Side-chain requirements of a minibinder directed against MoaE

The starting design was a helical minibinder of 64 residues that lay with its first and third helices against molybdenum cofactor biosynthesis protein MoaE from unclassified Candidatus Bathyarchaeota. All structures were computed rather than measured, so every effect on binding drawn from them is a prediction.

Target sequence: MPLSRVGIHNKGELSIEKLLNFIQSNERFNEAGGVACFFGYVKAFTNDDKKVTNLELEAYKERVEEKFEEIAADIKTRPGIVDCLIHHVTGKLDLGDLIFAVMVAGRSRKNVFPALVEATERAKKEAAIWKKESLETGESYWIEYGKE

Starting binder sequence: MKTKDELLDASERLFLLSQRYNGGDTEVLAEIRRVTPEVMEQFGVKAKDEFALARQLFELAKAQ

A model of the two together, with the target as the first chain:
Amino acid sequence: MPLSRVGIHNKGELSIEKLLNFIQSNERFNEAGGVACFFGYVKAFTNDDKKVTNLELEAYKERVEEKFEEIAADIKTRPGIVDCLIHHVTGKLDLGDLIFAVMVAGRSRKNVFPALVEATERAKKEAAIWKKESLETGESYWIEYGKE
Amino acid sequence: MKTKDELLDASERLFLLSQRYNGGDTEVLAEIRRVTPEVMEQFGVKAKDEFALARQLFELAKAQ
């Protein structure tokens, strides 16, 4: 299945190997001196140490992909940036599952690290992705981002 | 009748405002207080706060 630079995926459809292959296939990859990545996973505990059993993510695919495209395009205008990928998983996920991936290729680490931070933060702050945590206690709730 | 896009536009607006406020951008509180009751009236929906309202609108859009 061909990847795009950005996307919303079902569980098991997002592969780190495929993301690496995609970004390395960029026609200008020979101009890149580095690649940096952020990978988000379902973790076992909430920020207040309650035990999580699963995470459910909901989003409207086309609306979020449009936002990710805007962010990625903007990041690609930063000095020395060759490519930017932004991908997120939705659906019901288990502990340790990959849920979020941002990848930036560019001339050197001085270009890539600030661009990765910006892309990652903007994706979290500018896209509406609903997160429902289910706890070992049987409780579940939609996470209010920023109150963590 | 409200379209799916109208419901989602309102839901996303409130969701993102809530995130900004919780992340420390306290200046959006005035906008939250103004917009939340306007959206409740527009869609005929009641909620305890902007985050709950955003969630209800998202669910209504799913039902479309």

Along the binder's first helix, Asp5, Asp9 and Glu12 formed salt bridges with target Arg63, while Phe15, Leu16 and Gln19 met the target segment from Lys125 to Trp130. On the third helix, Phe51, Ala54, Arg55 and Phe58 gathered around target Trp130, a strand residue, and binder Arg55 and Lys62 paired with target Glu58. Each variant was made from, and compared with, the best design up to that point, termed the incumbent.

The mutation p.Arg55His replaced the third-helix arginine that bridged to target Glu58 and lay against Trp130 and Trp142. The predicted outcome for binding was a decline. Histidine still touched both tryptophans, but the salt bridge was gone, probably because this shorter, largely neutral side chain could not stand in for a long cation.

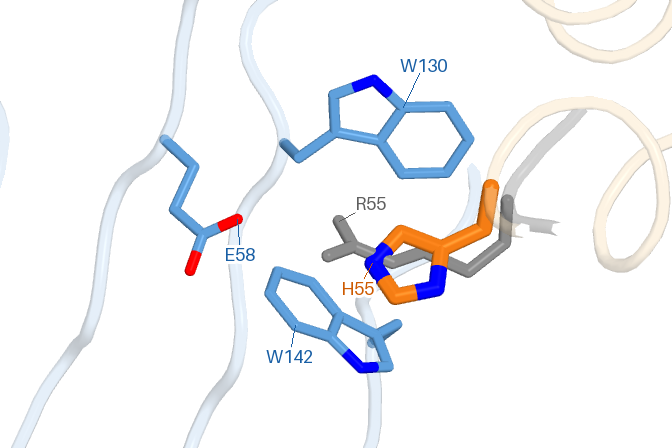
Close-up of p.Arg55His, with the old side chain in gray, the new one in orange, and target Glu58, Trp130 and Trp142 in blue. Each close-up shows one of several predicted models, with close polar atoms joined by dashes; the description keeps to bonds found in a majority of the models.

A first-helix variant combined p.Lys4Arg, p.Leu8Lys and p.Gln19Leu. Lys4 had grazed target Tyr60, Leu8 had rested on target Tyr60 and Arg63, and Gln19 had hydrogen-bonded to the backbone of target Lys125 while touching Tyr145. This form was predicted to grip about as tightly as the incumbent and was not retained. Arg4 made no lasting contact, Lys8 kept only target Tyr60, and Leu19 lay against target Lys125, Glu144, Gly146 and Lys147. New hydrogen bonds from binder Ser18 and Asn22 to target Glu144 may have offset the losses.

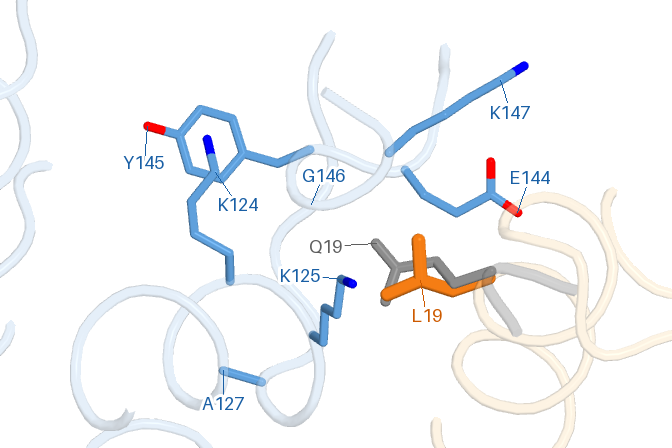
The p.Gln19Leu site, with target residues including Lys125, Glu144, Gly146 and Lys147.

The mutations p.Phe15Tyr, p.Asn22Asp and p.Lys62Asn were introduced together. Phe15 had contacted target Ala128 and Trp130, Asn22 had touched target Gly146 and Lys147, and Lys62 had engaged target Glu58 and Tyr60. According to the prediction, the combination made the binder worse at holding the target. Tyr15 gained hydrogen bonds to the target backbone at Ile129 and Tyr145, but Asp22 sat near the like charge of target Glu144, and Asn62 lacked the salt bridge. These electrostatic costs plausibly outweighed the gain.

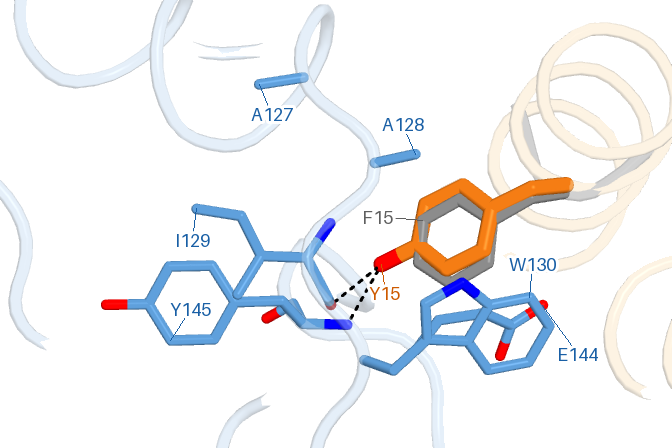
The p.Phe15Tyr site, with target residues including Ala128, Ile129, Trp130 and Tyr145.

With p.Gln19Val, the glutamine bonded to the backbone of target Lys125 was exchanged alone. The computed result was weaker binding. Valine lost that bond and touched target Glu144 instead. Since leucine had been tolerated here alongside other mutations, valine's shorter reach may have mattered as well as the missing bond.

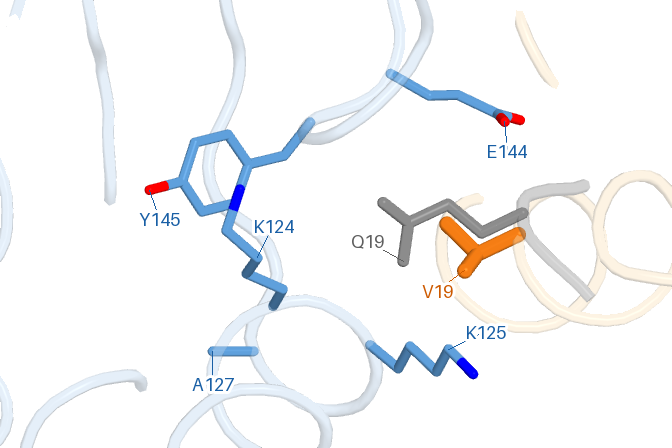
View of p.Gln19Val near target Lys125, Glu144 and Tyr145.

The mutation p.Leu8Ile altered the first-helix leucine resting on target Tyr60 and Arg63. The isoleucine form was predicted to grip more tightly and became the incumbent. It touched the same target residues, so the contacts did not explain the gain.

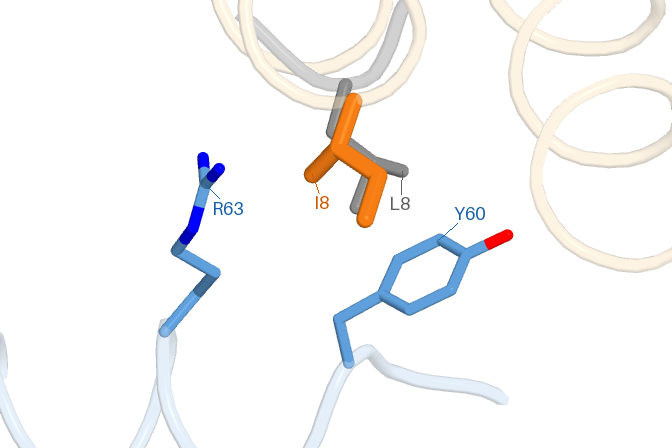
Close-up of p.Leu8Ile with target Tyr60 and Arg63.

On this background, p.Glu12Val replaced a glutamate that touched target Ala128 and formed a salt bridge with Arg63. In the model, the binder was no better or worse at holding the target, and the incumbent stood. Val12 kept only the Ala128 contact, while binder Leu16 gained target Ala127 and Ala128. Added nonpolar contact may have balanced the lost charge pair.

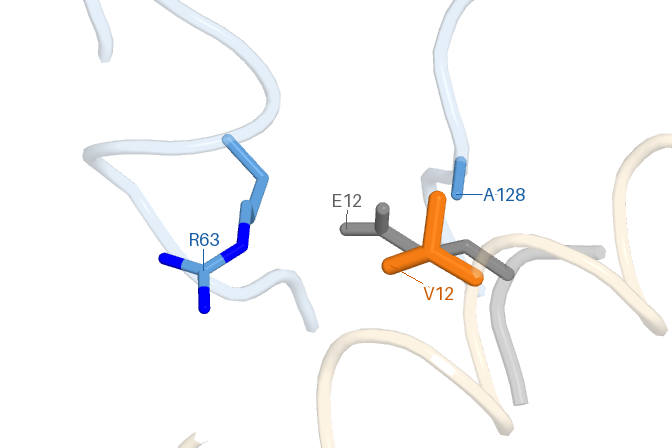
Close-up of p.Glu12Val with target Arg63 and Ala128.

The mutation p.Phe15Glu exchanged the first-helix ring that now lay across target Ala128, Ile129 and Trp130. The predicted outcome was a large decline in binding. Glutamate hydrogen-bonded to Trp130 and still touched Ala128, but lost Ile129. A hydrogen bond was probably poor compensation for removing an aromatic surface and drawing a charge out of water onto a nonpolar patch.

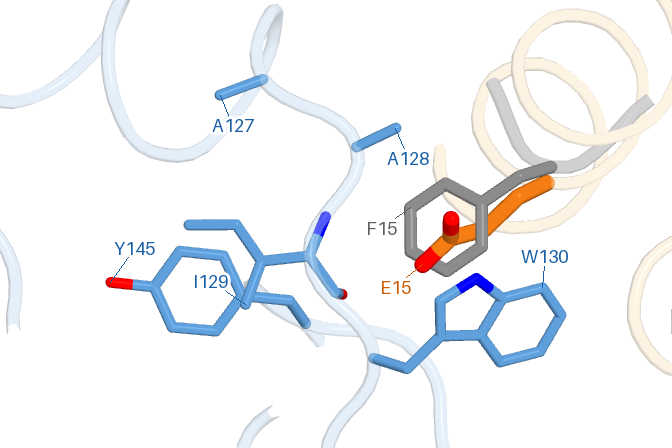
View of p.Phe15Glu beside target Ala128, Ile129 and Trp130.

In the third helix, p.Phe58Ile replaced a residue that spanned target Glu58, Ala59, Tyr60 and Trp130 and made a backbone hydrogen bond with Tyr60. This form was expected to grip less tightly. Isoleucine reached only Tyr60 and Trp130, and neither it nor binder Lys62 retained a backbone bond with target Tyr60. The broad ring appeared to seat this end of the helix better than a compact, branched group.

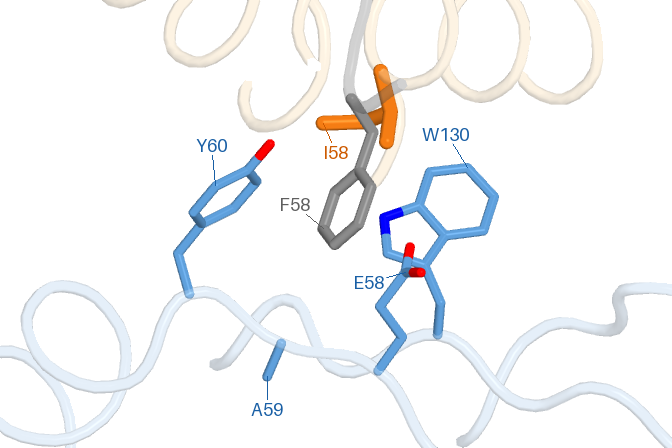
Close-up of p.Phe58Ile with target Glu58, Ala59, Tyr60 and Trp130.

The mutation p.Arg55Ile again changed the arginine linking target Glu58, Trp130 and Trp142. According to the prediction, it made the binder far worse at holding the target. Isoleucine, like histidine, preserved the tryptophan contacts without the salt bridge. Binder Phe51 also parted from target Trp130, and binder Asp5 lost its bridge to target Arg63, suggesting that the arginine helped to position the wider interface.

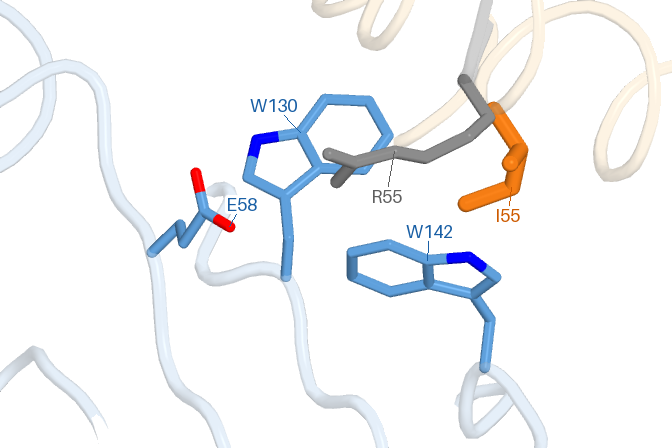
View of p.Arg55Ile beside target Glu58, Trp130 and Trp142.

Another first-helix variant carried p.Glu12Val, p.Leu16Ile and p.Ser18Asp. Glu12 had engaged target Arg63 and Ala128, Leu16 had leaned on target Glu126, and Ser18 had no consistent partner. The computed outcome was an improvement in binding, and all three mutations joined Ile8 in the incumbent. Val12 and Ile16 touched the same residues as their predecessors, without the salt bridge, and Asp18 met target Glu144 despite their like charges. Binder Gln19 gained a hydrogen bond to the backbone of target Ala127. Because p.Glu12Val alone had been neutral, the gain presumably required at least one of its companions.

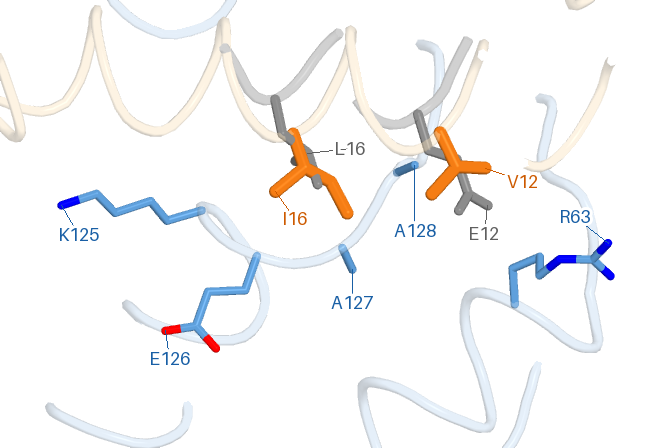
The p.Leu16Ile and p.Glu12Val sites, with target Arg63 and Lys125 through Ala128.

The mutation p.Phe51Asn replaced the third-helix ring in contact with target Trp130, Trp142, Ile143 and Glu144. The asparagine form was predicted to grip far less tightly. Of those contacts only Trp130 remained, and binder Asn22 lost hydrogen bonds to target Glu144 and Tyr145. A small polar group probably could not cover this largely hydrophobic surface or support the adjoining target loop.

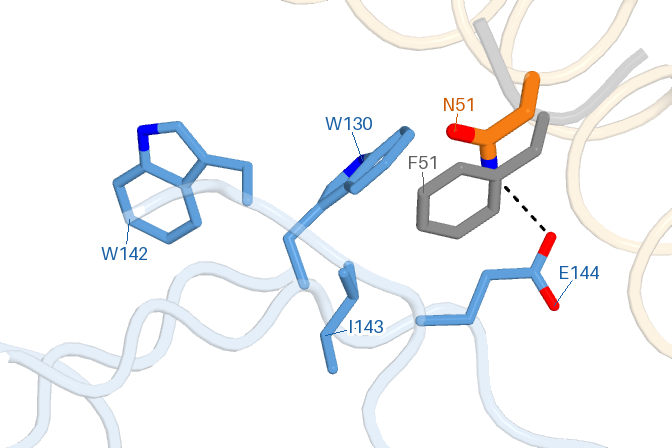
Close-up of p.Phe51Asn with target Trp130, Trp142, Ile143 and Glu144.

The next variant combined p.Phe15Pro, p.Phe58Gln and p.Ala61Val. Phe15 had covered target Ala128 through Trp130, Phe58 had covered target Glu58 through Tyr60 as well as Trp130, and Ala61 had just brushed target Tyr60. The prediction made this binder far worse at holding the target. It could not be placed reliably, so its contacts were unknown. Removing both rings and putting proline within a helix were plausible causes, although their effects could not be separated.

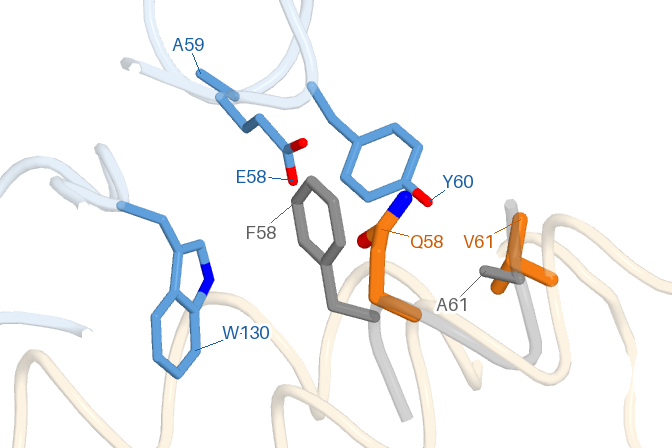
The p.Phe58Gln and p.Ala61Val sites, with the variant laid onto the earlier design's pose beside target Glu58, Ala59, Tyr60 and Trp130.

With p.Arg55Ala, a methyl group took the place of the side chain that paired with target Glu58 and lay on Trp130 and Trp142. The modelled outcome was a steep decline in binding. No dependable arrangement of the complex emerged, but alanine would presumably supply neither the charge nor much of the tryptophan contact.

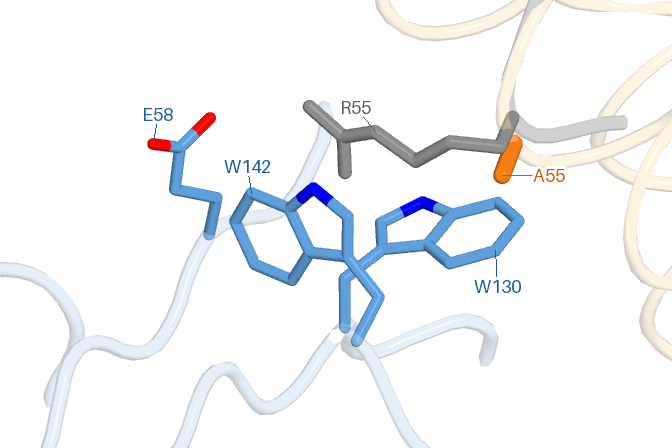
View of p.Arg55Ala with target Glu58, Trp130 and Trp142.

The mutation p.Asp9Trp exchanged a first-helix aspartate that formed a salt bridge with target Arg63. This form was predicted to grip less tightly. Tryptophan rested against the arginine, but the charge pair disappeared, as did the one made by binder Asp5. Bulk seemed a poor substitute for complementary charge here.

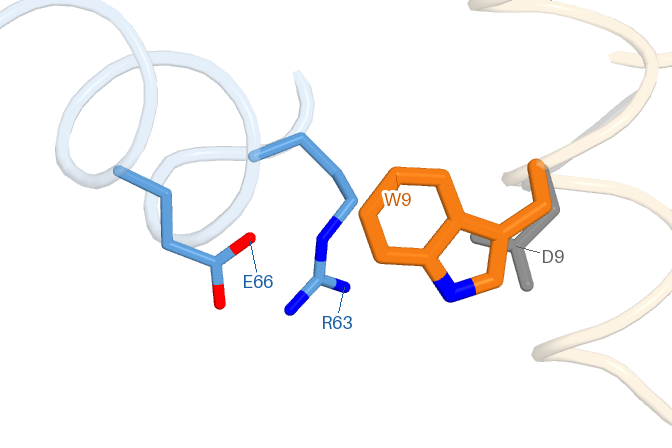
Close-up of p.Asp9Trp with target Arg63 and Glu66.

The mutation p.Gln19Lys changed the glutamine that now hydrogen-bonded to the backbone of target Lys125 and Ala127 and touched Tyr145. According to the prediction, it made the binder better at holding the target, and it was carried forward. Lysine bonded to the backbone of target Lys124 and Ala127 while lying against Lys125 and Tyr145. Binder Ile16 and Asn22 also gained contacts with target Ala127 and Lys147, respectively. The ammonium group probably suited the carbonyl oxygens exposed where the target helix gave way to a loop.

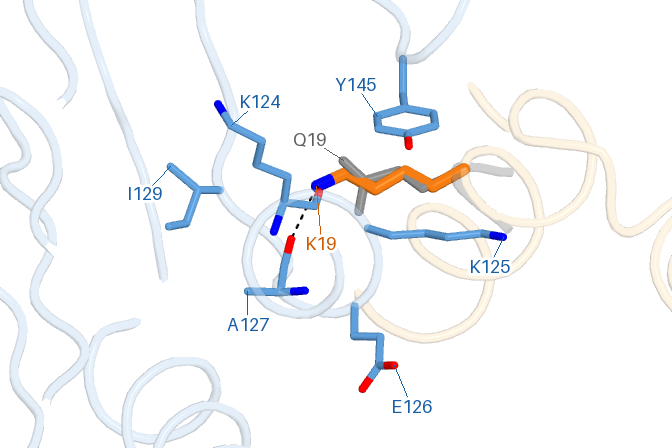
View of p.Gln19Lys among target Lys124, Lys125, Ala127 and Tyr145.

The mutations p.Val12Asp, p.Phe51Leu and p.Phe58Tyr were made together. Val12 had touched target Arg63 and Ala128, while the phenylalanines had flanked target Trp130, reaching Trp142 and Tyr60, respectively. The predicted outcome was a large decline in binding. Asp12 lost target Arg63, Leu51 lost target Trp142 and Ile143, and Tyr58 kept most contacts while hydrogen-bonding to the backbone of target Ala59. Reduced coverage at binder position 51 echoed the asparagine variant, but no single mutation could be held responsible.

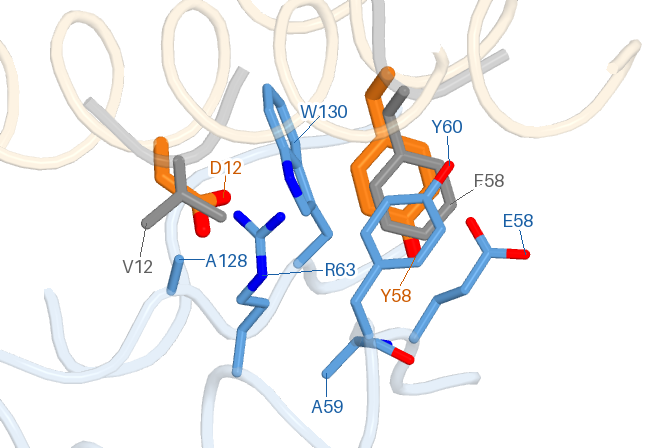
The p.Phe58Tyr and p.Val12Asp sites, with target residues including Ala59, Tyr60, Arg63 and Ala128.

The mutation p.Lys19Glu reversed the charge of the residue bonded to the backbone of target Lys124 and Ala127. The glutamate form was predicted to grip far less tightly. It still lay against target Lys125 and Tyr145, but the backbone bonds vanished, along with a salt bridge from binder Asp25 to target Lys125. A carboxylate cannot donate hydrogen bonds to carbonyl oxygens and was probably repelled by them.

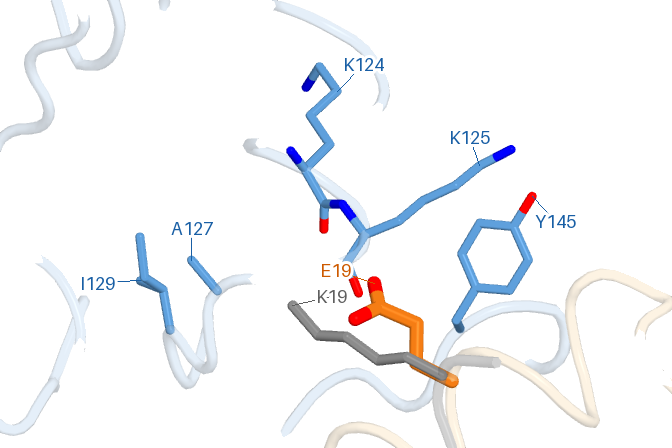
View of p.Lys19Glu among target Lys124, Lys125, Ala127 and Tyr145.

The best design overall carried p.Leu8Ile, p.Glu12Val, p.Leu16Ile, p.Ser18Asp and p.Gln19Lys. It was predicted to bind far better than the starting design, and its interface was modelled with confidence.

Final binder sequence: MKTKDELIDASVRLFILDKRYNGGDTEVLAEIRRVTPEVMEQFGVKAKDEFALARQLFELAKAQ

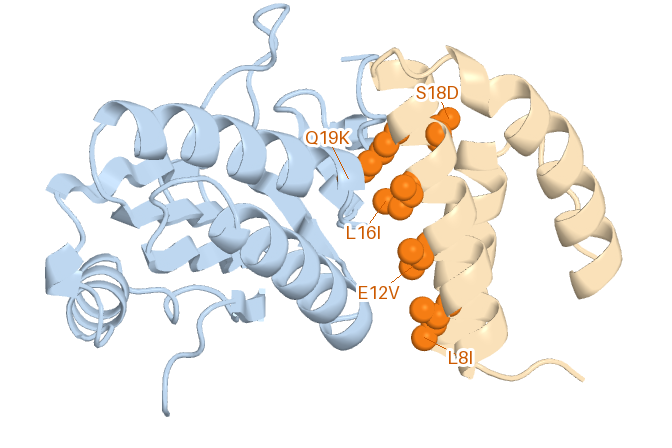
The whole final complex, with the target in pale blue, the binder in pale orange, and side chains that differ from the start as orange spheres.

Taken together, the predictions favored a binder that surrounded target Trp130 with the aromatic rings of Phe15, Phe51 and Phe58. They also favored arginine at binder position 55, the only residue tried there that both touched the target tryptophans and paired with target Glu58. Smaller or more polar replacements at these positions fared poorly, although tyrosine was examined only alongside other mutations. Around this core, the preferred design kept binder Asp5 and Asp9 facing target Arg63, and binder Lys62 facing target Glu58.

The predicted gains came from the first helix. Binder position 8 favored isoleucine over leucine, and position 19 favored lysine, a long, positively charged donor able to reach the target backbone at Lys124 and Ala127. Binder Val12, Ile16 and Asp18 were shown to help only as a set. The changes to avoid, according to the models, were an acid at binder position 15 or 19, valine at 19, the loss of an aromatic ring beside target Trp130, and the exchange of a salt bridge at binder position 9 or 55 for packing alone.